An antibody Fv against a viral winged helix-turn-helix repressor

The target is a viral transcription repressor with a winged helix-turn-helix fold. The site spans helices, loops and nearby strands, and includes the C-terminal tail.

Target sequence: MSNNELQLTDLEQQVLEAFCELYCDFVINKGDPVPRRHIKGRCNLSNYKILKALKSLREKGLVKLVREYYEGDLEEEAFMMIGYRPTDKLEATELYKTIEKEVEKEIKEHFKLQ

Starting Fv: VH: EVQLQESGPSLVKPSQTLSLTCSVTGDSVSIREWSWIRKFPGNKLEYMGYIRSKGEALYHPSLKSRISITRDTSKNQHYLQLSSVTTEDTATYYCANGGLDYWGEGTLVTVSA VL: DIVLTQSPATLSVTPGDSVSLSCRASQSVKTNLHWYQQKSHESPRLLIKYASALESGIPSRFSGSGSGTDFTLSINSVETEDFGMYFCQQSGRPPPTFGGGTKLEIK

The two are predicted to dock like this:
Amino acid sequence: MSNNELQLTDLEQQVLEAFCELYCDFVINKGDPVPRRHIKGRCNLSNYKILKALKSLREKGLVKLVREYYEGDLEEEAFMMIGYRPTDKLEATELYKTIEKEVEKEIKEHFKLQ
Amino acid sequence: EVQLQESGPSLVKPSQTLSLTCSVTGDSVSIREWSWIRKFPGNKLEYMGYIRSKGEALYHPSLKSRISITRDTSKNQHYLQLSSVTTEDTATYYCANGGLDYWGEGTLVTVSA
Amino acid sequence: DIVLTQSPATLSVTPGDSVSLSCRASQSVKTNLHWYQQKSHESPRLLIKYASALESGIPSRFSGSGSGTDFTLSINSVETEDFGMYFCQQSGRPPPTFGGGTKLEIK
Repeated sequence: MSNNELQLTDLEQQVLEAFCELYCDFVINKGDPVPRRHIKGRCNLSNYKILKALKSLREKGLVKLVREYYEGDLEEEAFMMIGYRPTDKLEATELYKTIEKEVEKEIKEHFKLQ
Repeated sequence: EVQLQESGPSLVKPSQTLSLTCSVTGDSVSIREWSWIRKFPGNKLEYMGYIRSKGEALYHPSLKSRISITRDTSKNQHYLQLSSVTTEDTATYYCANGGLDYWGEGTLVTVSA
Repeated sequence: DIVLTQSPATLSVTPGDSVSLSCRASQSVKTNLHWYQQKSHESPRLLIKYASALESGIPSRFSGSGSGTDFTLSINSVETEDFGMYFCQQSGRPPPTFGGGTKLEIK
């Protein structure tokens, strides 16, 4: 048995790791959902395989597809952002915690905390 | 749509502290990360630092103890202070979100005696 | 810090020409390289994220490619509204850094 505590296929593992790296990135999309097109840019996989993997990861309760409404000063300036966020289940995994910790280590090594 | 607007003085004397405000509409300062960037004459861009959603600020090492990034969540604003300025700090200052997807209009600050 | 070197510094073209702009990193940034356009008296506008992901509302004549250290922004059939400065920015390693820019100007 592979040491896949989340019972993921190889494709699901690749997509989930790419998602976690994007979501935890120190400068990119902090506080924003990660759109599929950014995951596509990081994986050497077809759109079909990525979408299929994301659907399965949603069914396993690891990521959630969100549609988040953002409004400006005027109502007609509002827009919707569609993408993925981690669930509490994913955030509790060693995979997610390891990625988050490594990103935090990199930040602390190259910035000055005040 | 998220909108950012820088404000503050356009002229600062050497050795003074440069202070700028970024006003945010369409999103909450307390739940996002917010960056400051400056563009020098000659089109050189420098990432100055950011403030995290938890309120922790992180700074480019070259700015060391001269820089402070803070926020006021009740006003939905974040702030840049740069102390002991010299003419080399003359630049257009921008605020942006953490991912640098959307930027304010920028404000030119000239440091001159 | 990772140095991003953009070339050429200036590119003079006629509307309708197709062009490519280069950005080279001093060490690998994987695909964490992003492209911005900045016109006179405007703020930077994000065009391409993660080397090749076209942002919402950006015309399809823009495209990006590359990974590691060598990256290219391509514009098929330049339009008059495309003239201005183009910057690359890396987020592969903190701190984020920017290239020196390429000025795209009318011939």

All structures and outcomes here are computed rather than measured, and real binding may differ. Numbering runs sequentially along each chain. Each trial is compared with the working design, the best so far.

If heavy-chain p.Leu58Phe/p.Tyr59Arg/p.Gly99Tyr is applied, predicted binding stays about flat. Phe58 adds target Ile107 to its packing, Arg59 adds a hydrogen bond to the target Leu113 backbone, and Tyr99 trades a backbone bond with target Val27 for contacts with target Asn29 and His38. The new contacts bring no clear net gain, so the starting design stays.

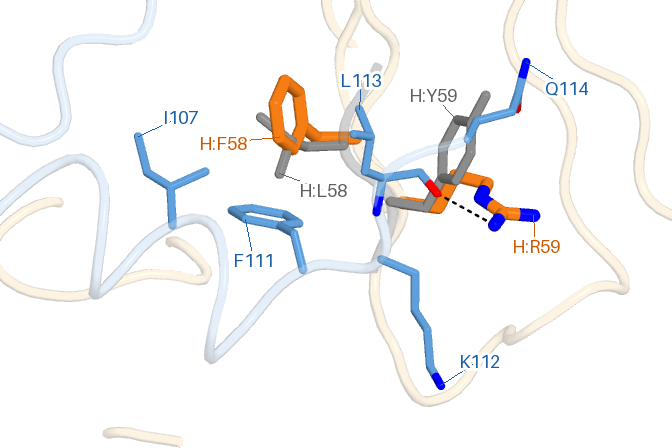
Heavy-chain p.Leu58Phe/p.Tyr59Arg, old side chains gray and new ones orange, with target Ile107, Phe111 and Leu113 in blue. Each close-up shows one of several predicted models, with close polar atoms joined by dashes; the text goes by what most predictions agree on, which may be fewer bonds.

The heavy-chain p.Gly26Lys/p.Glu56Ile/p.Tyr102Asn change is predicted to hurt binding badly, and the Fv can no longer be placed reliably. Isoleucine cannot keep Glu56's salt bridge to target Lys108, which may contribute, but the mutations share the blame.

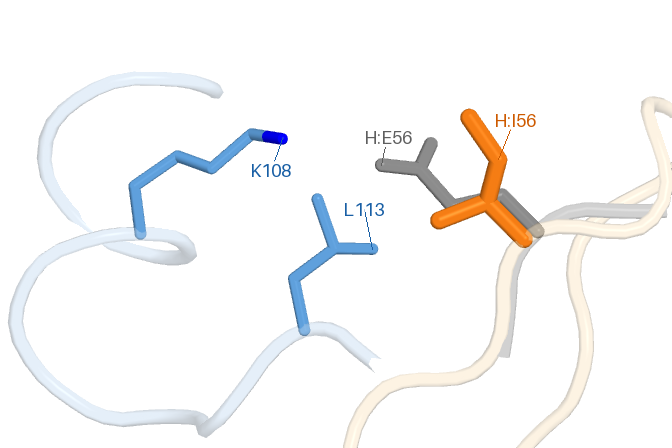
Heavy-chain p.Glu56Ile, laid onto the earlier pose, with target Lys108 and Leu113.

Under heavy-chain p.Tyr50Asn, modelled binding is far worse, with no dependable pose. Tyr50 rests against target Phe111, and a small polar amide probably cannot replace that aromatic surface.

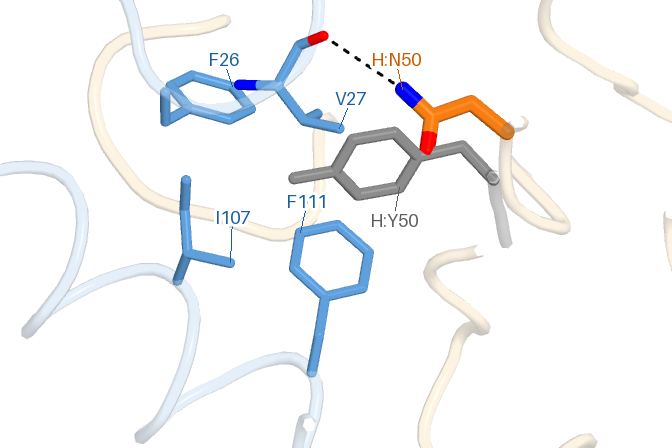
Heavy-chain p.Tyr50Asn with target Phe26, Val27, Ile107 and Phe111.

If light-chain p.Glu55Asp/p.Pro94Leu is applied, binding is expected to go down. The shorter Asp55 keeps the salt bridge to target Arg37 but loses the hydrogen bond to target His38. Leu94 gives up target Phe26 and picks up target Ile107. Either loss could matter.

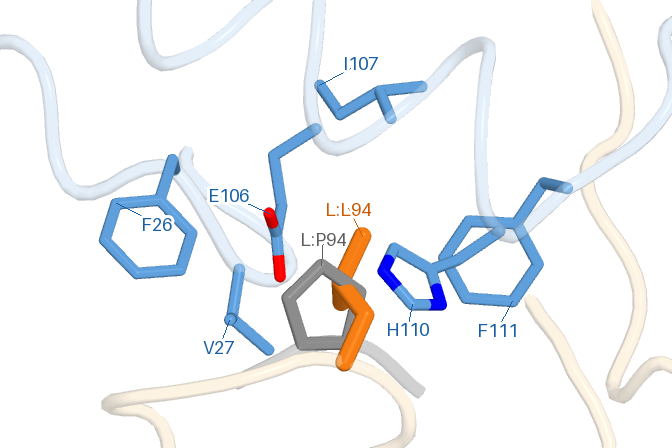
Light-chain p.Pro94Leu with target Phe26, Ile107, His110 and Phe111.

The heavy-chain p.Glu33Ser change is roughly neutral for predicted binding and is not kept. Glutamate only grazes target Phe26, and serine only grazes target Val27 and Asn29, so little seems to be at stake in this pose.

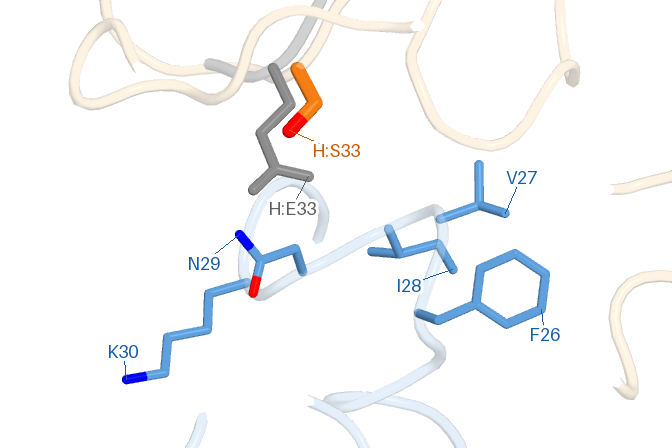
Heavy-chain p.Glu33Ser beside target Phe26, Val27 and Asn29.

Under heavy-chain p.Glu33Ser/p.Tyr59Arg with light-chain p.Thr31Asn, computed binding is better, and this becomes the working design. Where light-chain Thr31 hardly reaches, Asn31 hydrogen bonds to target Arg42 and the target Gly41 backbone. Heavy-chain Arg59 again bonds to the target Leu113 backbone, Ser33 stays marginal, and heavy-chain Tyr50 gains a bond to the target Phe26 backbone. Asn31 is the new ingredient, but the gain may need the combination.

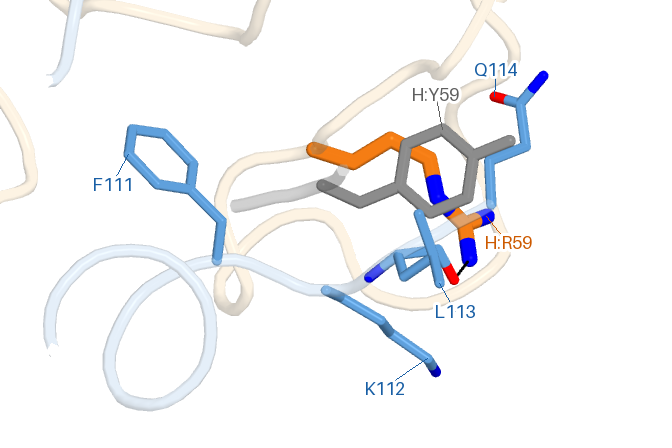
Heavy-chain p.Tyr59Arg along target Lys112, Leu113 and Gln114.

If light-chain p.Pro94Asp is applied, predicted binding falls steeply and the pose becomes uncertain. Pro94 nestles among target Phe26, Glu106, His110 and Phe111. A carboxylate is presumably costly to bury against aromatic rings and beside another acid.

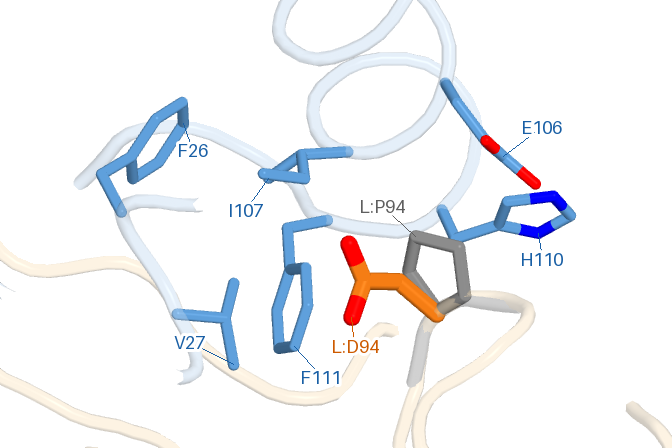
Light-chain p.Pro94Asp among target Phe26, Glu106, His110 and Phe111.

The heavy-chain p.Asp27Arg change is about neutral for modelled binding and is dropped. Asp27 lies against target Phe79, whereas arginine meets target Tyr70 and forms a salt bridge with target Asp32. Heavy-chain Arg32 meanwhile loses target Met81, perhaps offsetting the new ion pair.

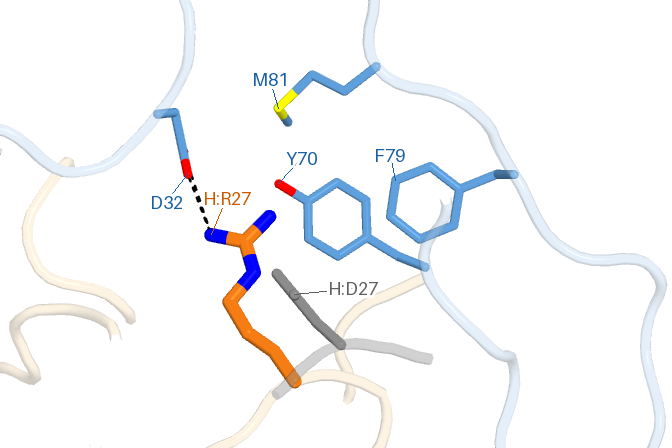
Heavy-chain p.Asp27Arg with target Asp32, Tyr70, Phe79 and Met81.

Under heavy-chain p.Arg32Tyr with light-chain p.Tyr50Arg/p.Ser52Lys, expected binding is far worse, and no trustworthy complex emerges. Heavy-chain Arg32's salt bridge to target Asp32 is removed, as is the light-chain Tyr50 ring against target Leu22 and His38. Added positive charge near target Arg42 may also hurt, but these causes cannot be separated.

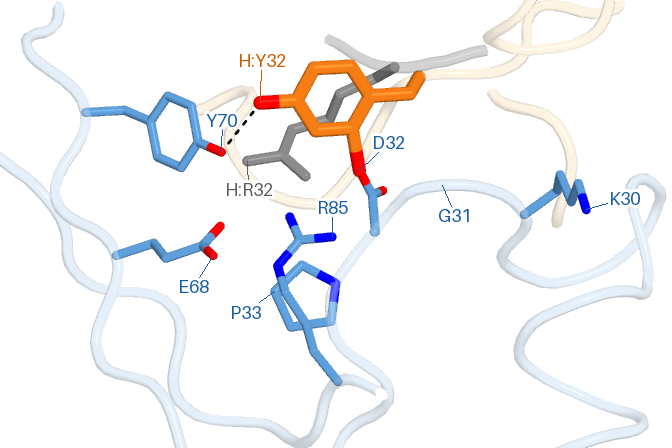
Heavy-chain p.Arg32Tyr with target Asp32, Tyr70 and Arg85.

If heavy-chain p.Asp27Ser/p.Gly99Ser is applied, computed binding stays about level, and the working design stands. Ser27 lets go of target Phe79, while Ser99, like glycine, only skims the loop around target Ile28. Position 27 appears fairly tolerant.

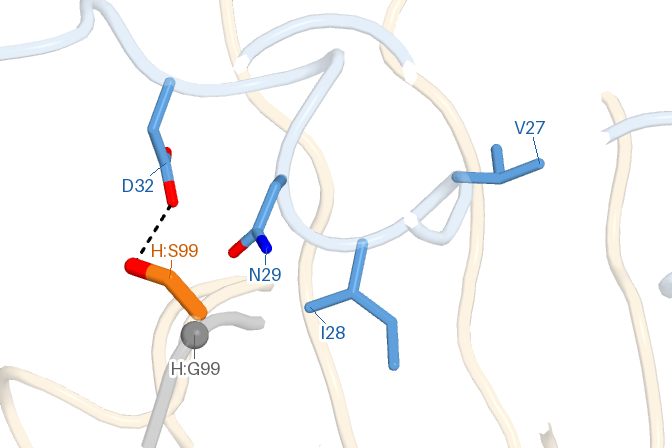
Heavy-chain p.Gly99Ser near target Val27, Ile28, Asn29 and Asp32.

The heavy-chain p.Arg52Lys/p.Asn97Asp/p.Tyr102Asn change hurts predicted binding. Lys52 preserves the salt bridge to target Glu104, while positions 97 and 102 lose faint contacts with target Asp32 and Met81. Light-chain Lys49 and Glu55 also release target His38. An acid near target Asp32 may be unwelcome, though no mutation is isolated.

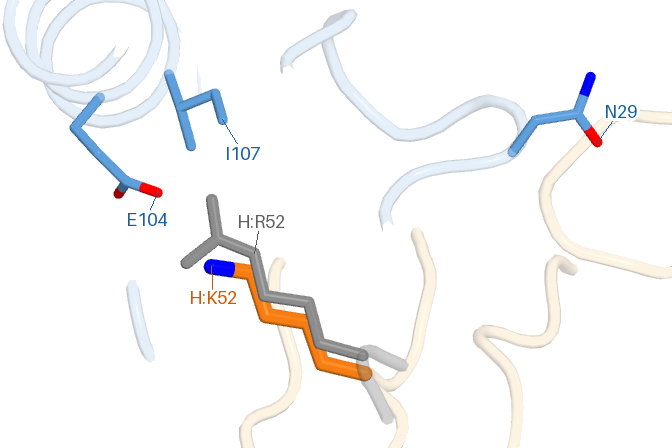
Heavy-chain p.Arg52Lys with target Asn29, Glu104 and Ile107.

Under heavy-chain p.Gly98Met, modelled binding is worse. This CDR-H3 glycine brushes target Val27 and Ile28. Methionine reaches target Phe26, but heavy-chain Val2 and Arg32 lose their packing against target Phe79 and Met81, suggesting that the bulk shifts the Fv.

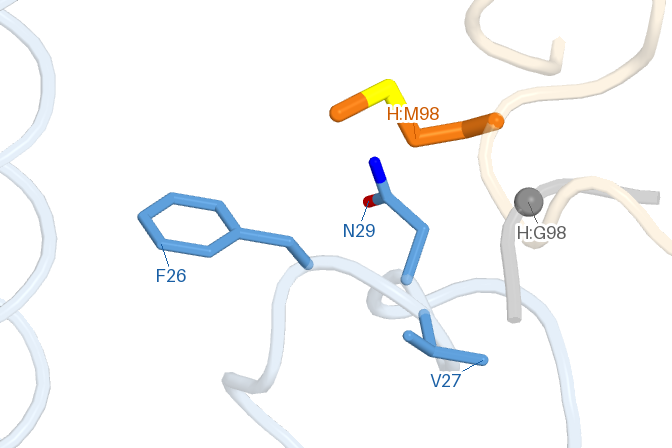
Heavy-chain p.Gly98Met with target Phe26, Val27 and Asn29.

If heavy-chain p.Leu58Val and light-chain p.Pro94Thr are applied, binding is predicted to drop sharply, leaving no reliable pose. Both original residues press against target Phe111, and the short, beta-branched replacements plausibly fit that patch poorly.

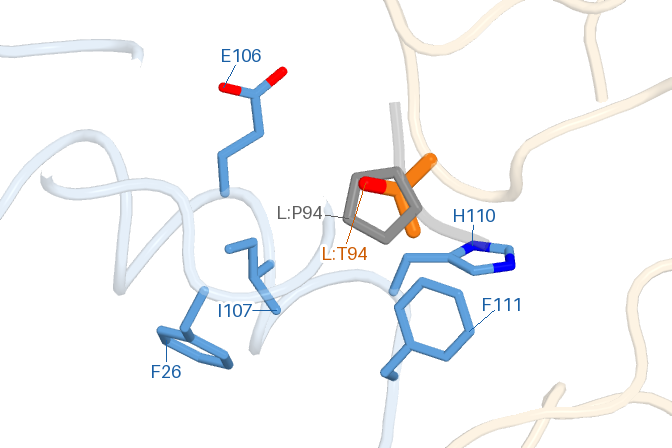
Light-chain p.Pro94Thr with target Phe26, Glu106, His110 and Phe111.

The heavy-chain p.Ser28Glu/p.Asp101Lys change is expected to hurt binding. Glu28 loses serine's packing against target Tyr70. Lys101 removes an acid from beside target Asp32 but finds no lasting partner, so reversing the charge yields no salt bridge.

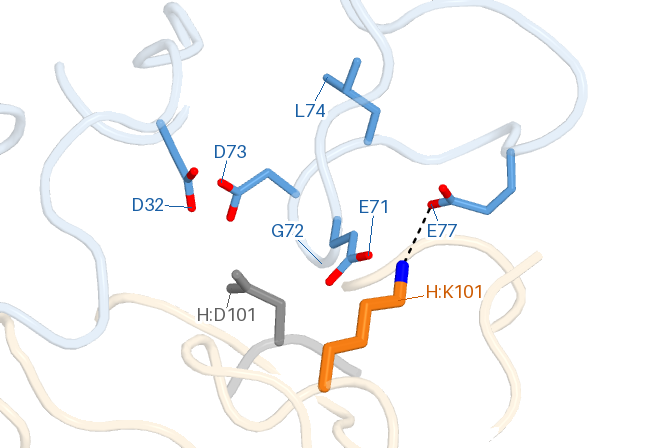
Heavy-chain p.Asp101Lys with target Asp32, Glu71, Asp73 and Glu77.

Under heavy-chain p.Gly99Tyr, predicted binding is better, and the mutation joins the working design. Where glycine offers almost nothing, the CDR-H3 ring lies against target Ile28, Pro35 and His38. Salt bridges also appear from heavy-chain Asp101 to target Arg37 and from light-chain Lys30 to target Glu21. The ring probably fills open space, although its presence in the neutral first trial suggests that the benefit depends on context.

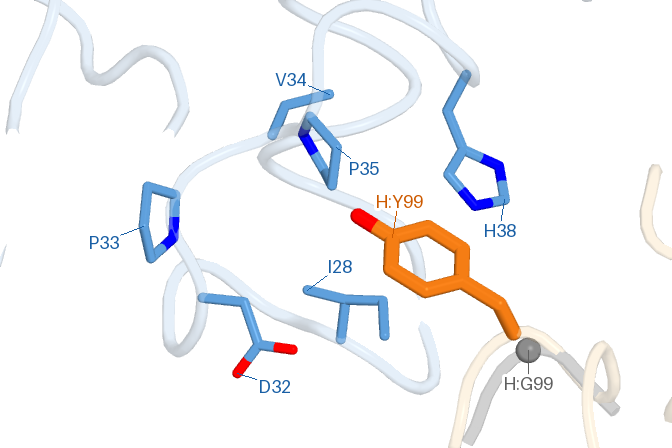
Heavy-chain p.Gly99Tyr, the old binder laid onto the new pose, with target Ile28, Pro35 and His38.

If light-chain p.Ala53Val is applied, computed binding goes down. Alanine and valine both make only glancing contact with target Gly41, so the contacts do not explain the loss.

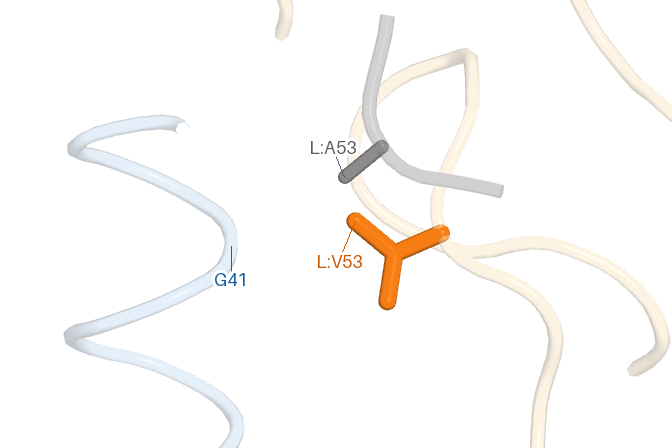
Light-chain p.Ala53Val beside target Gly41.

The heavy-chain p.Ser33Tyr change severely hurts predicted binding and leaves the pose unresolved. Ser33 now sits against target Val27 and hydrogen bonds to its backbone. A rigid ring probably has no room here, even though flexible glutamate is tolerated in the starting design.

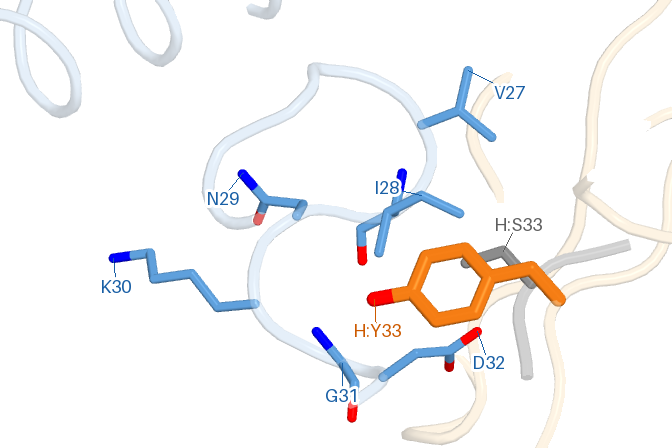
Heavy-chain p.Ser33Tyr, laid onto the earlier pose, with target Val27, Ile28 and Asn29.

Under heavy-chain p.Arg52Lys/p.Leu58Phe, modelled binding is better, and both CDR-H2 mutations are kept. Arg52 by now lies against target Asn29, and lysine retains that packing without the hydrogen bond. Phe58 meets target Ile107, Phe111 and Leu113 as leucine does, perhaps covering them more fully. Heavy-chain Thr25 and Gly26 also engage target Glu76. Neither mutation can take sole credit, and each appears earlier in a combination that brings no gain.

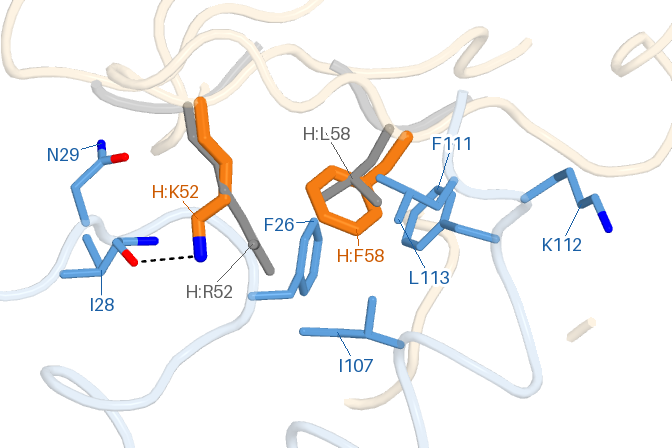
Heavy-chain p.Arg52Lys/p.Leu58Phe with target Asn29, Ile107, Phe111 and Leu113.

This design is the best overall, predicted to bind far better than the start through a confidently modelled interface. It carries heavy-chain p.Glu33Ser/p.Arg52Lys/p.Leu58Phe/p.Tyr59Arg/p.Gly99Tyr and light-chain p.Thr31Asn.

Final Fv: VH: EVQLQESGPSLVKPSQTLSLTCSVTGDSVSIRSWSWIRKFPGNKLEYMGYIKSKGEAFRHPSLKSRISITRDTSKNQHYLQLSSVTTEDTATYYCANGYLDYWGEGTLVTVSA VL: DIVLTQSPATLSVTPGDSVSLSCRASQSVKNNLHWYQQKSHESPRLLIKYASALESGIPSRFSGSGSGTDFTLSINSVETEDFGMYFCQQSGRPPPTFGGGTKLEIK

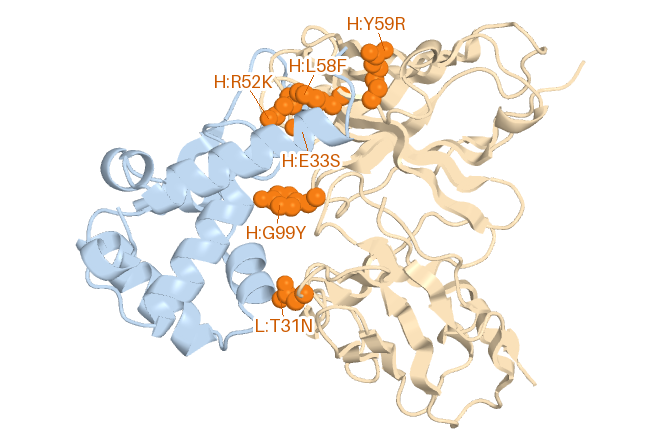
The whole final complex, target pale blue and binder pale orange, with side chains that differ from the start as orange spheres.

The predictions favor aromatic and nonpolar packing over target Phe26, Ile107, Phe111 and Leu113, supplied by heavy-chain Tyr50 and Phe58 and light-chain Pro94. In this setting they also favor a ring at heavy-chain 99 against target Ile28, Pro35 and His38, with small residues at heavy-chain 33 and 98 beside the target Val27 loop.

Around that core, the favored design matches polar groups: light-chain Asn31 with target Gly41 and Arg42, heavy-chain Arg59 with the backbone of the target's tail, and heavy-chain Arg32 and Asp101 with target Asp32 and Arg37, respectively. Heavy-chain 27 looks freer to vary. The predictions argue against a small polar residue at heavy-chain 50, against replacing light-chain Pro94, especially with an acid, and against a ring at heavy-chain 33 or extra bulk at heavy-chain 98 or light-chain 53.